A minibinder for an N-6 DNA methylase

The target was an N-6 DNA methylase from Mycoplasmopsis primatum, possibly a single domain of it.

Target sequence: KADLAFILHMVNHLATNGTAAVVMFPGTLYRGGAERDIREYLVRNINVVDAIIQLPENLFFGPTISTCIWVLRKNKSDTNVFFVDASNEFIKVTNKNKLTNDNINKIVDTVRFKKEIEHFSKIVNQSEIIDNNFNLSVGSYVEKEDTSEKIDIKVLNNQIKETVSKIDKLRNEIDEIVKMLGD

Starting binder: MSEEDVEAFREAFKKLEKVGLGDLLIELARLFYDPDDPDSNAIVGQSNIEPGSRLGKINLDTGEIVAVN

Here is the predicted structure of the unmutated complex.
């Protein structure tokens, strides 16, 4: 696949203190084989991966495909990779999503200052990435917010019983109608 | 690299601009850019993420587009 070879090409064209930002398919973050080997080279051997940003779905026409941004920087002073889950940074316009200026400013400000924000961004040292076999998927490092409600089991069980009872009543009503038609 | 290849990349990048992704890419690439430092440059790139798009880059200093075959 040419995608990660293109990243190597872009790195080769960076000046000593250069920075690149490139939009890529999310498979580049986790696919095995030769792609994993390239990610290892980028992360461990030349240490050029500065940040990975998960973008919202549905920015383009077609299936609900998400994309990502690789931020590549030479002459990094540390071995950290900064992860940002920007999947919720959008507004819906007609039949697709769009990044607003506010969305863009939040992402850029977060990356500029490497702000760790719960459920949004995290600094991860390459040692953890090495232990994860050079998986660069944002969801592997940035926890999504837990929106599950605390559920009282007795209340849930009663709701289930009520729903089943309603279903049984409807089935009986349908059976009576069918019986009348068959007569 | 043909004139058609450059135009195809430019058209694909316009799609990124329409959804705000173009501005985001440019700002991210410029985070550490110093125009007074000859060892500093800023590059944006796009993989082939939509039909008709091309793998390519824009040199932010010059605006020059280089599409990759």
């Amino acid at each position: 696949k040419a995608d990660l070879a293109f990243i190597l090409h872009m790195v080769n064209h960076l000046a000593t203190n250069g920075t690149a930002a490139v939009v890529m398919f999310p498979g580049t973050l986790y696919r095995g084989g030769a792609e994993r080997d390239i990610r290892e080279y980028l992360v461990r051997n030349i240490n050029v991966v500065d940040a990975i940003i998960q973008l919202p779905e549905n920015l383009f026409f077609g299936p609900t495909i998400s994309t990502c941004i690789w931020v590549l920087r030479k002459n990094k002073s540390d071995t950290n990779v900064f992860f940002v889950d920007a999947s919720n940074e959008f507004i819906k316009v007609t039949n697709k999503n769009k990044l607003t200026n506010d969305n863009i400013n939040k992402i850029v400000d977060t990356v500029r200052f490497k702000k760790e924000i719960e459920h949004f961004s995290k600094i991860v040292n390459q040692s953890e990435i090495i232990d994860n076999n050079f998986n660069l998927s944002v969801g592997s490092y940035v926890e999504k917010e837990d929106t599950s409600e605390k559920i009282d089991i007795k209340v849930l069980n009663n709701q289930i019983k009520e729903t089943v009872s309603k279903i049984d009543k409807l089935r009986n009503e349908i059976d009576e109608i069918v019986k009348m038609l068959g007569d | 690299m043909s004139e058609e290849d450059v135009e195809a990349f430019r058209e694909a990048f316009k799609k990124l601009e329409k959804v705000g992704l173009g501005d985001l890419l440019i700002e991210l690439a410029r985070l550490f850019y110093d125009p007074d430092d000859p060892d500093s440059n800023a590059i944006v790139g796009q993989s082939n993420i939509e039909p008709g798009s091309r793998l390519g880059k824009i040199n932010l200093d010059t605006g020059e587009i280089v599409a990759v075959n």

Every structure and outcome described here came from computation, and none from measurement.

Round 1 tested S40N/N41D in a binder loop. S40 only grazed the target's A15 and N17, while N41 lay against target L14 and A15 and hydrogen-bonded to the backbone of H13, A15 and T19. The S40N/N41D form of the binder was predicted to grip the target about as tightly as the starting design, which remained the parent. N40 stayed peripheral, and D41 kept everything but the bond to H13, probably because aspartate has asparagine's shape without its side-chain donor.

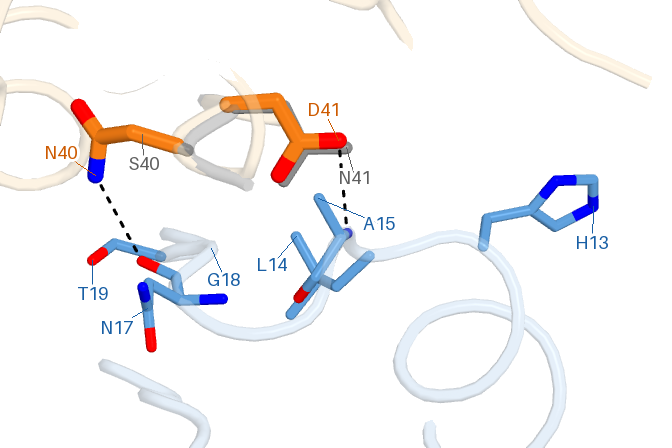
N41D and S40N near target H13, L14, A15, N17 and T19, with old side chains in gray, new ones in orange and target residues in blue. In every panel, a dashed line is a polar contact in that particular model; the text counts only contacts that most of the models share.

Round 2 tried I43F in the binder's first strand, where I43 touched target M10, H13 and L14 and made backbone hydrogen bonds with T19 and A21. Engineered into the parent, the mutation preserved predicted binding and was not kept. F43 lost M10 but retained the rest. The pairing between binder and target strands uses main-chain atoms, which may explain why another hydrophobic side chain served equally well.

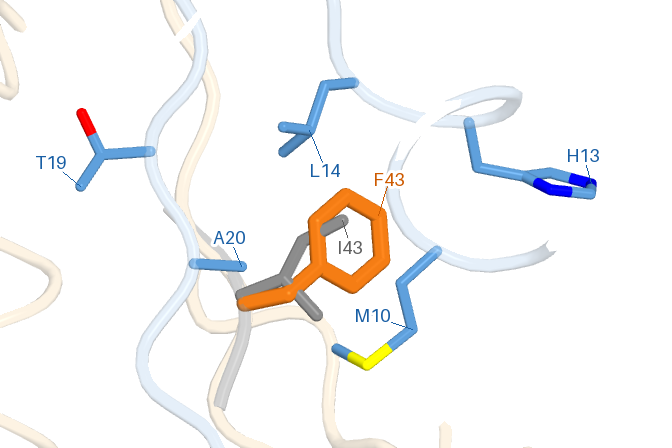
I43F beside target M10, H13, L14 and T19.

Round 3 introduced S47P just beyond that strand. S47 touched target M24 and hydrogen-bonded to the backbone of V23. There was reason to expect that S47P made binding neither stronger nor weaker, and the parent stood. Proline, which cannot donate a hydrogen bond, simply rested against V23. The serine's bonds were apparently dispensable, or the new nonpolar contact made up for them.

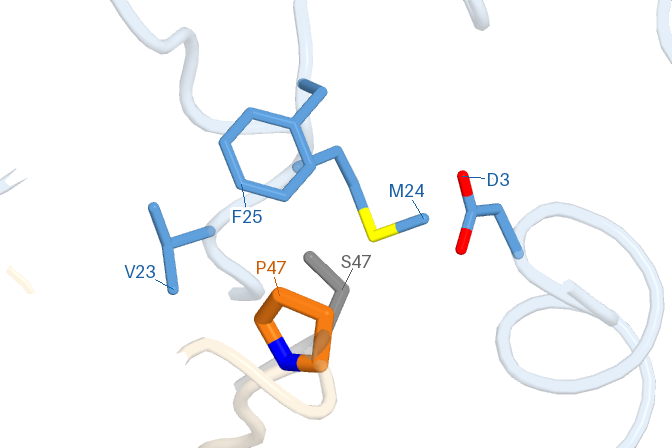
S47P with target D3, V23, M24 and F25.

Round 4 combined L28K/E50Y. L28, in the binder's second helix, sat among target I53, I69, V71, V108 and V111, and the loop residue E50 lay against target F60. This form was predicted to grip less tightly and was dropped. K28 lost I69 and bonded to the backbone of target I107, while Y50 stayed on F60. Burying a charge in so hydrophobic a pocket was the likelier cost, although the two mutations were not separated.

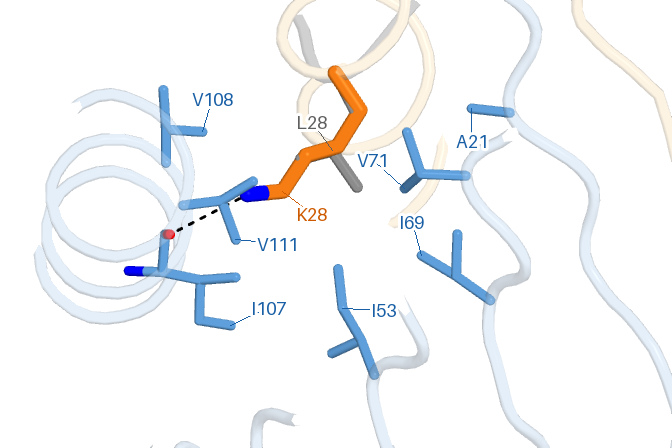
L28K among target I53, I69, V71, I107, V108 and V111.

Round 5 changed the same glutamate beside target F60 on its own, with E50F. The mutation tightened modelled binding, and this design became the parent. F50 still met F60, while binder V19 gained contact with F60 and binder I49 with target M24. An aromatic ring probably suited this nonpolar patch better than a carboxylate, which is costly to strip of water.

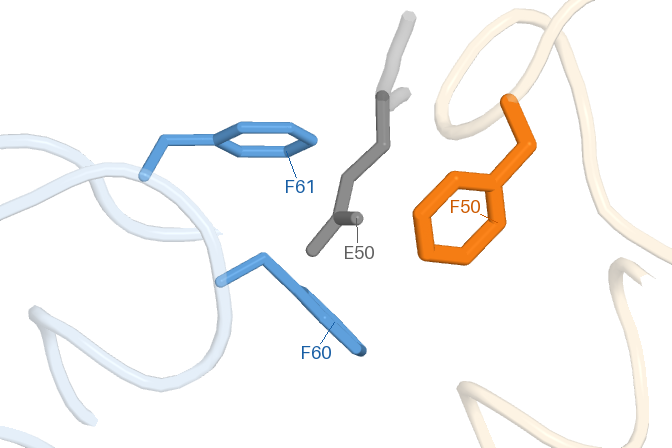
E50F next to target F60 and F61.

Round 6 tested D39N, at a binder loop residue that touched target T16 and shared a backbone hydrogen bond with N17. Binding was expected to be neither stronger nor weaker, so the parent was unchanged. N39 made the same contacts, suggesting that the negative charge mattered little here.

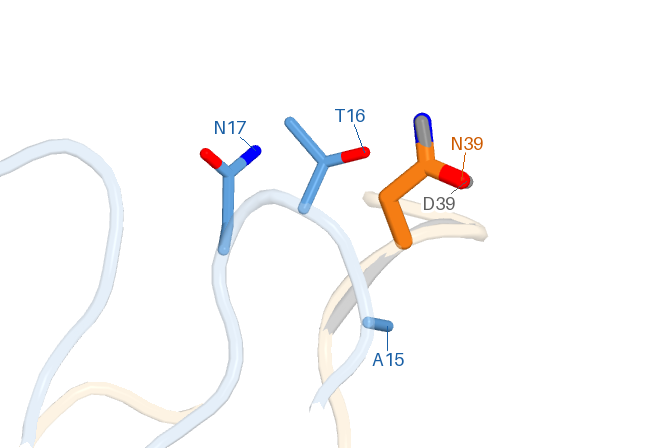
D39N alongside target A15, T16 and N17.

Round 7 paired N41D/S47A. Binder N41 still lay along the target stretch from H13 to T19. In this parent, S47 hydrogen-bonded to target D3, touched F6 and M24, and paired with the backbone of V23. The N41D/S47A form was predicted to grip more tightly, and both mutations were carried forward. D41 again gave up the H13 bond, A47 gave up only the D3 bond, and binder L21 gained target L99. Alanine may have suited the nonpolar F6 and M24, and N41D had made no evident difference alongside S40N, but neither mutation was tested alone.

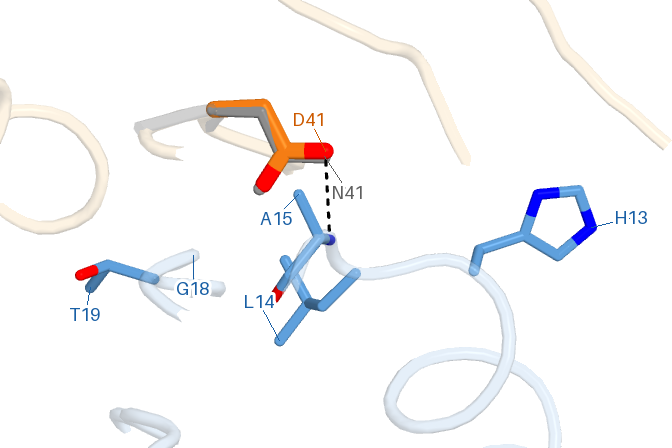
N41D near target H13, L14, A15 and T19.

Round 8 made L21S in the binder's second helix, where L21 nestled among target V23, L55, L59, F60 and L99. The mutation loosened predicted binding and was discarded. S21 lost V23 and scarcely reached the others. A small polar residue presumably left a gap in the hydrophobic cluster that leucine had filled.

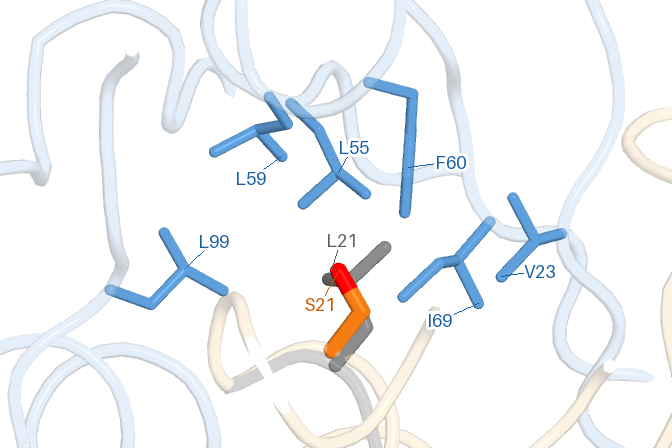
L21S surrounded by target V23, L55, L59, F60 and L99.

Round 9 tested G45R/N69D. G45, in the binder's first strand, formed backbone hydrogen bonds with target A21 and V23, and the binder's terminal N69 bonded through its backbone to target H9 and H13. The pair was expected to weaken binding and was not adopted. R45 kept the strand pairing but pushed against target F6, M10 and V22, while D69 had no lasting contact. Either a bulky charge at a nonpolar site or the loss of the terminal bonds could have been responsible.

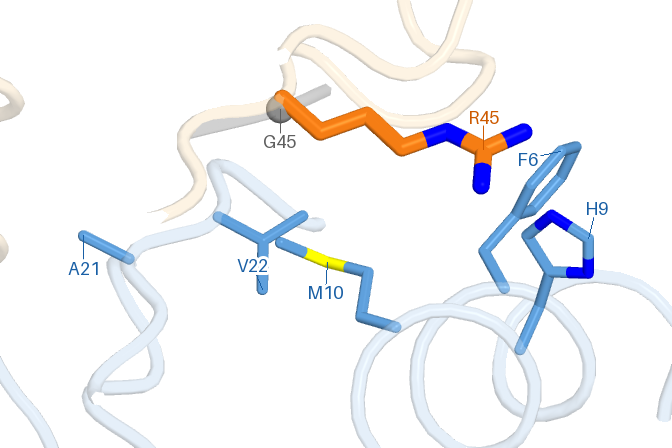
G45R with target F6, H9, M10, A21 and V22.

Round 10 tried K15L in the binder's first helix, where K15 only brushed target F60. The K15L form was predicted to grip less tightly, and the parent stood. L15 was just as remote. Elsewhere, binder L16 gained target V23, while binder L21 lost L99 and binder L55 lost H13. The contacts at position 15 itself did not explain the result.

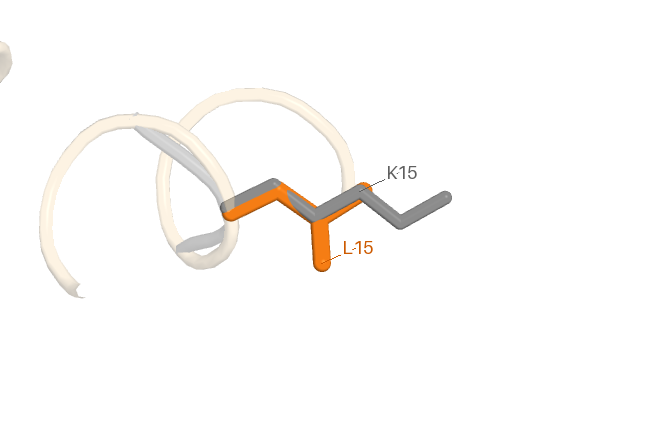
K15L, with no target residue close enough to be drawn.

Round 11 combined two loop mutations, D41G/I49L. Binder D41 lay against target L14 and A15 and bonded to the backbone of A15 and T19, while I49 touched target V23, M24, F25, F60 and F61. Together the mutations loosened modelled binding and were set aside. G41 retained only the T19 backbone bond, and L49 traded F60 for T67. Both lost contacts, and glycine may also have made its loop floppier, so the blame could not be assigned.

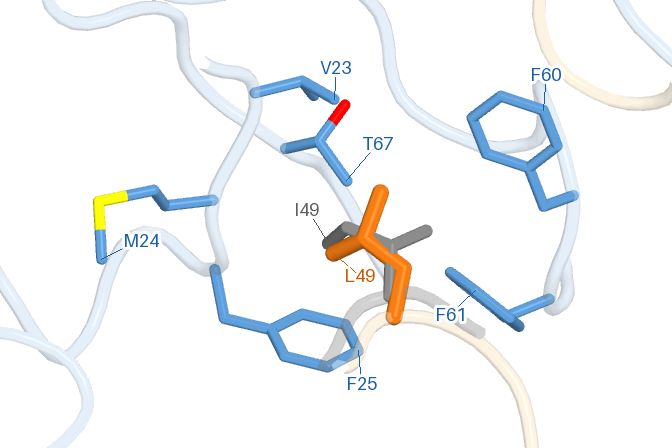
I49L among target V23, M24, F25, F60, F61 and T67.

Round 12 introduced L55M in the binder's second strand, where the leucine touched F6, M10 and H13 on a target helix. There was reason to expect stronger binding, and the L55M design became the parent. M55 kept those neighbors and added H9, although binder I43 lost target M10. Methionine's longer, unbranched side chain probably followed the helix surface more closely.

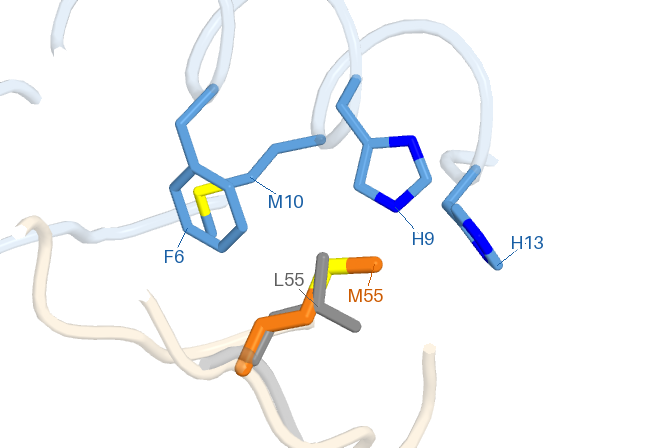
Binder L55M against target F6, H9, M10 and H13.

Round 13 tested V19D at the end of the binder's first helix. V19 rested on target L59 and F60 and made a backbone hydrogen bond with L99. The V19D form was predicted to grip less tightly and was dropped. D19 kept the backbone bond and formed a salt bridge with target K96, but left L59 and F60. An exposed ion pair apparently did not repay the lost hydrophobic contact.

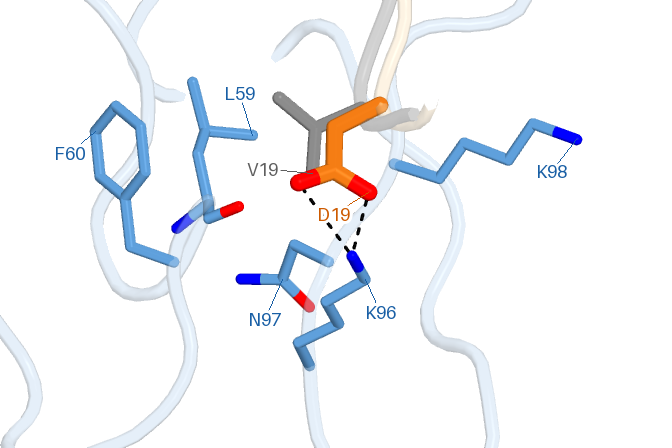
V19D near target L59, F60, K96 and K98.

Round 14 made L25V/L28D in the binder's second helix. L25 touched target A21, V22 and I69, and L28 filled the pocket of target I53, I69, V71 and V111. The mutations greatly loosened predicted binding and were rejected. The variant could not be placed reliably on the target, so its contacts were unknown. A buried aspartate was a plausible cause, in line with the earlier L28K variant, but the shorter valine, which is less suited to helices, may have contributed.

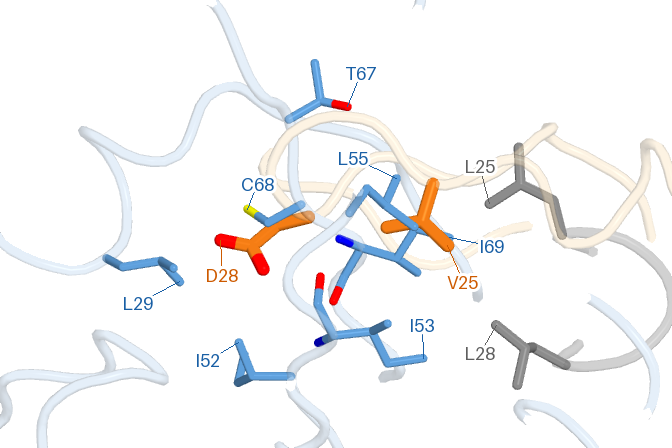
L28D and L25V, laid onto the earlier design's pose, near target I53, L55, T67 and I69.

Round 15 paired V19K/G45V. Binder V19 lay on target L59 and F60, and binder G45 paired with the backbone of target A21 and V23. Binding was expected to be much weaker, and the parent was retained. K19 still touched L59 and F60, added K98 and bonded to the backbone of L59. V45 kept the strand pairing and pressed on target V22. Charge repulsion near K98 and crowding at the strand were both possible, and this round could not distinguish them.

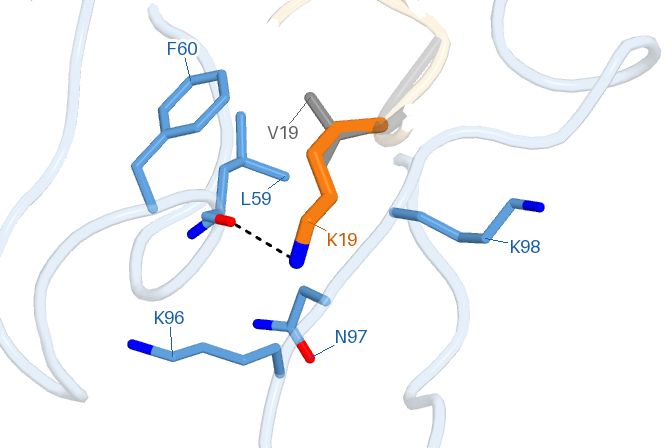
V19K near target L59, F60, K96 and K98.

Round 16 tested G45V alone, again replacing the glycine paired with target A21 and V23. This form was also predicted to grip far less tightly and was discarded. V45 kept its backbone bonds and met target M10 and V22, but binder L25 lost V22, D41 lost L14 and D39 lost its bond to G18. G45V was thus sufficient for a large loss, leaving the effect of V19K unresolved. Taken with the G45R variant, this suggested that a side chain here crowded the target and displaced neighboring contacts.

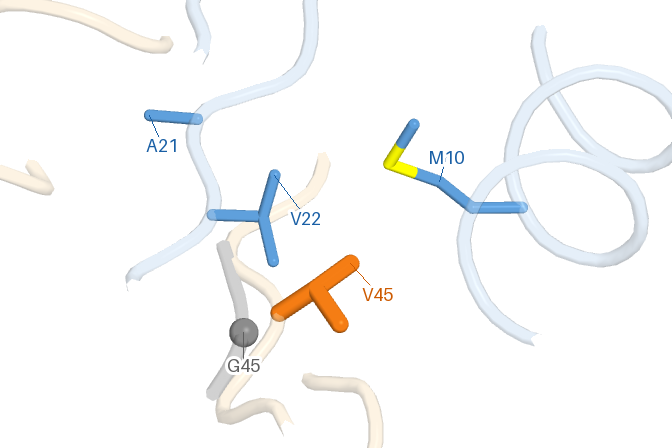
G45V facing target M10, A21 and V22.

Round 17 combined A29G/A47K. Binder A29, in the second helix, was at the fringe of target T19 and A21, while A47 touched target F6 and M24 and paired with the backbone of V23. The mutations loosened modelled binding and were not kept. G29 remained marginal. K47 kept alanine's contacts and reached target D3, which binder N48 no longer touched. Glycine may have destabilized the helix, or lysine may have been too large for a site that had accepted serine, proline and alanine.

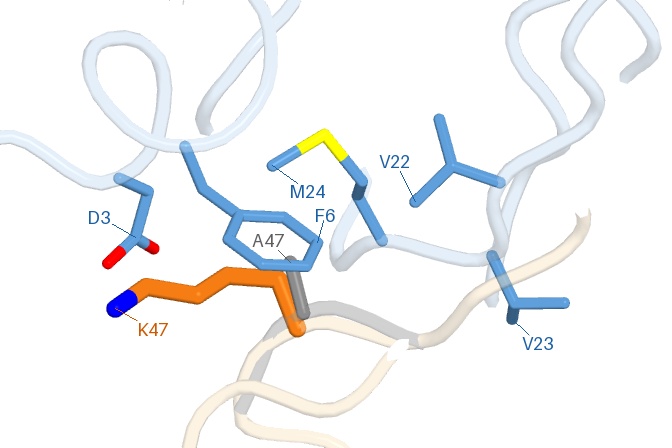
A47K with target D3, F6, V23 and M24.

Round 18 returned to I43F, now in a parent whose I43 touched target H13 and L14 and paired with T19 and A21. There was reason to expect neither stronger nor weaker binding, and isoleucine stayed. F43 reproduced those contacts, so the larger ring again seemed to fit without adding anything.

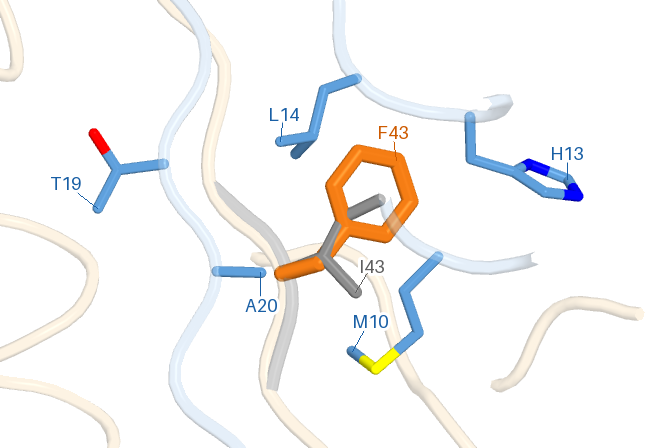
I43F beside target M10, H13, L14 and T19.

The best design was the parent established in round 12, carrying N41D/S47A/E50F/L55M. It was predicted to bind far more strongly than the starting design, and its interface was modelled with confidence.

Final binder: MSEEDVEAFREAFKKLEKVGLGDLLIELARLFYDPDDPDSDAIVGQANIFPGSRMGKINLDTGEIVAVN

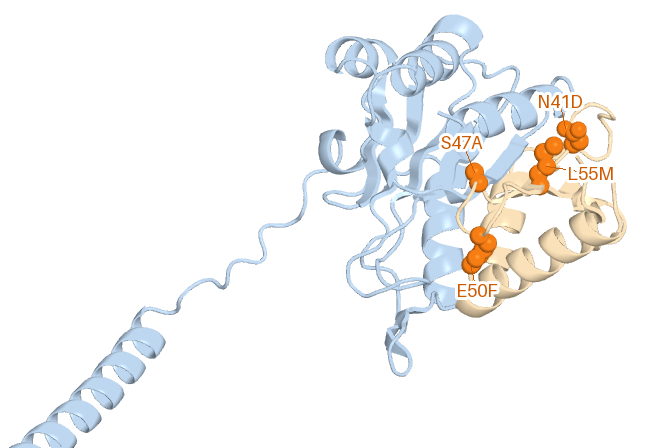
The whole final complex, with the target in pale blue, the binder in pale orange and the side chains that differ from the start as orange spheres.

Overall, the predictions favored a binder that paired a strand with target T19, A21 and V23 and flanked it with well-fitted hydrophobic side chains. That strand needed glycine at binder position 45, as far as it was tested, and accepted isoleucine or phenylalanine at 43. The target patch around L59, F60, F61 and L99 was best served by binder V19, L21, I49 and an aromatic F50. The surface around target I53, I69, V71 and V111 favored keeping binder L25 and L28, though that evidence came from paired mutations. Methionine at binder position 55 suited the target helix from F6 to H13. Alanine at 47 and aspartate at 41 were favored together, while position 39 accepted aspartate or asparagine.

The predictions argued against adding bulk at binder position 45, putting a small polar residue at 21, or placing charges at 19 and 28, even when these offered a new salt bridge or hydrogen bond. They also favored leaving K15 in place, although it hardly met the target.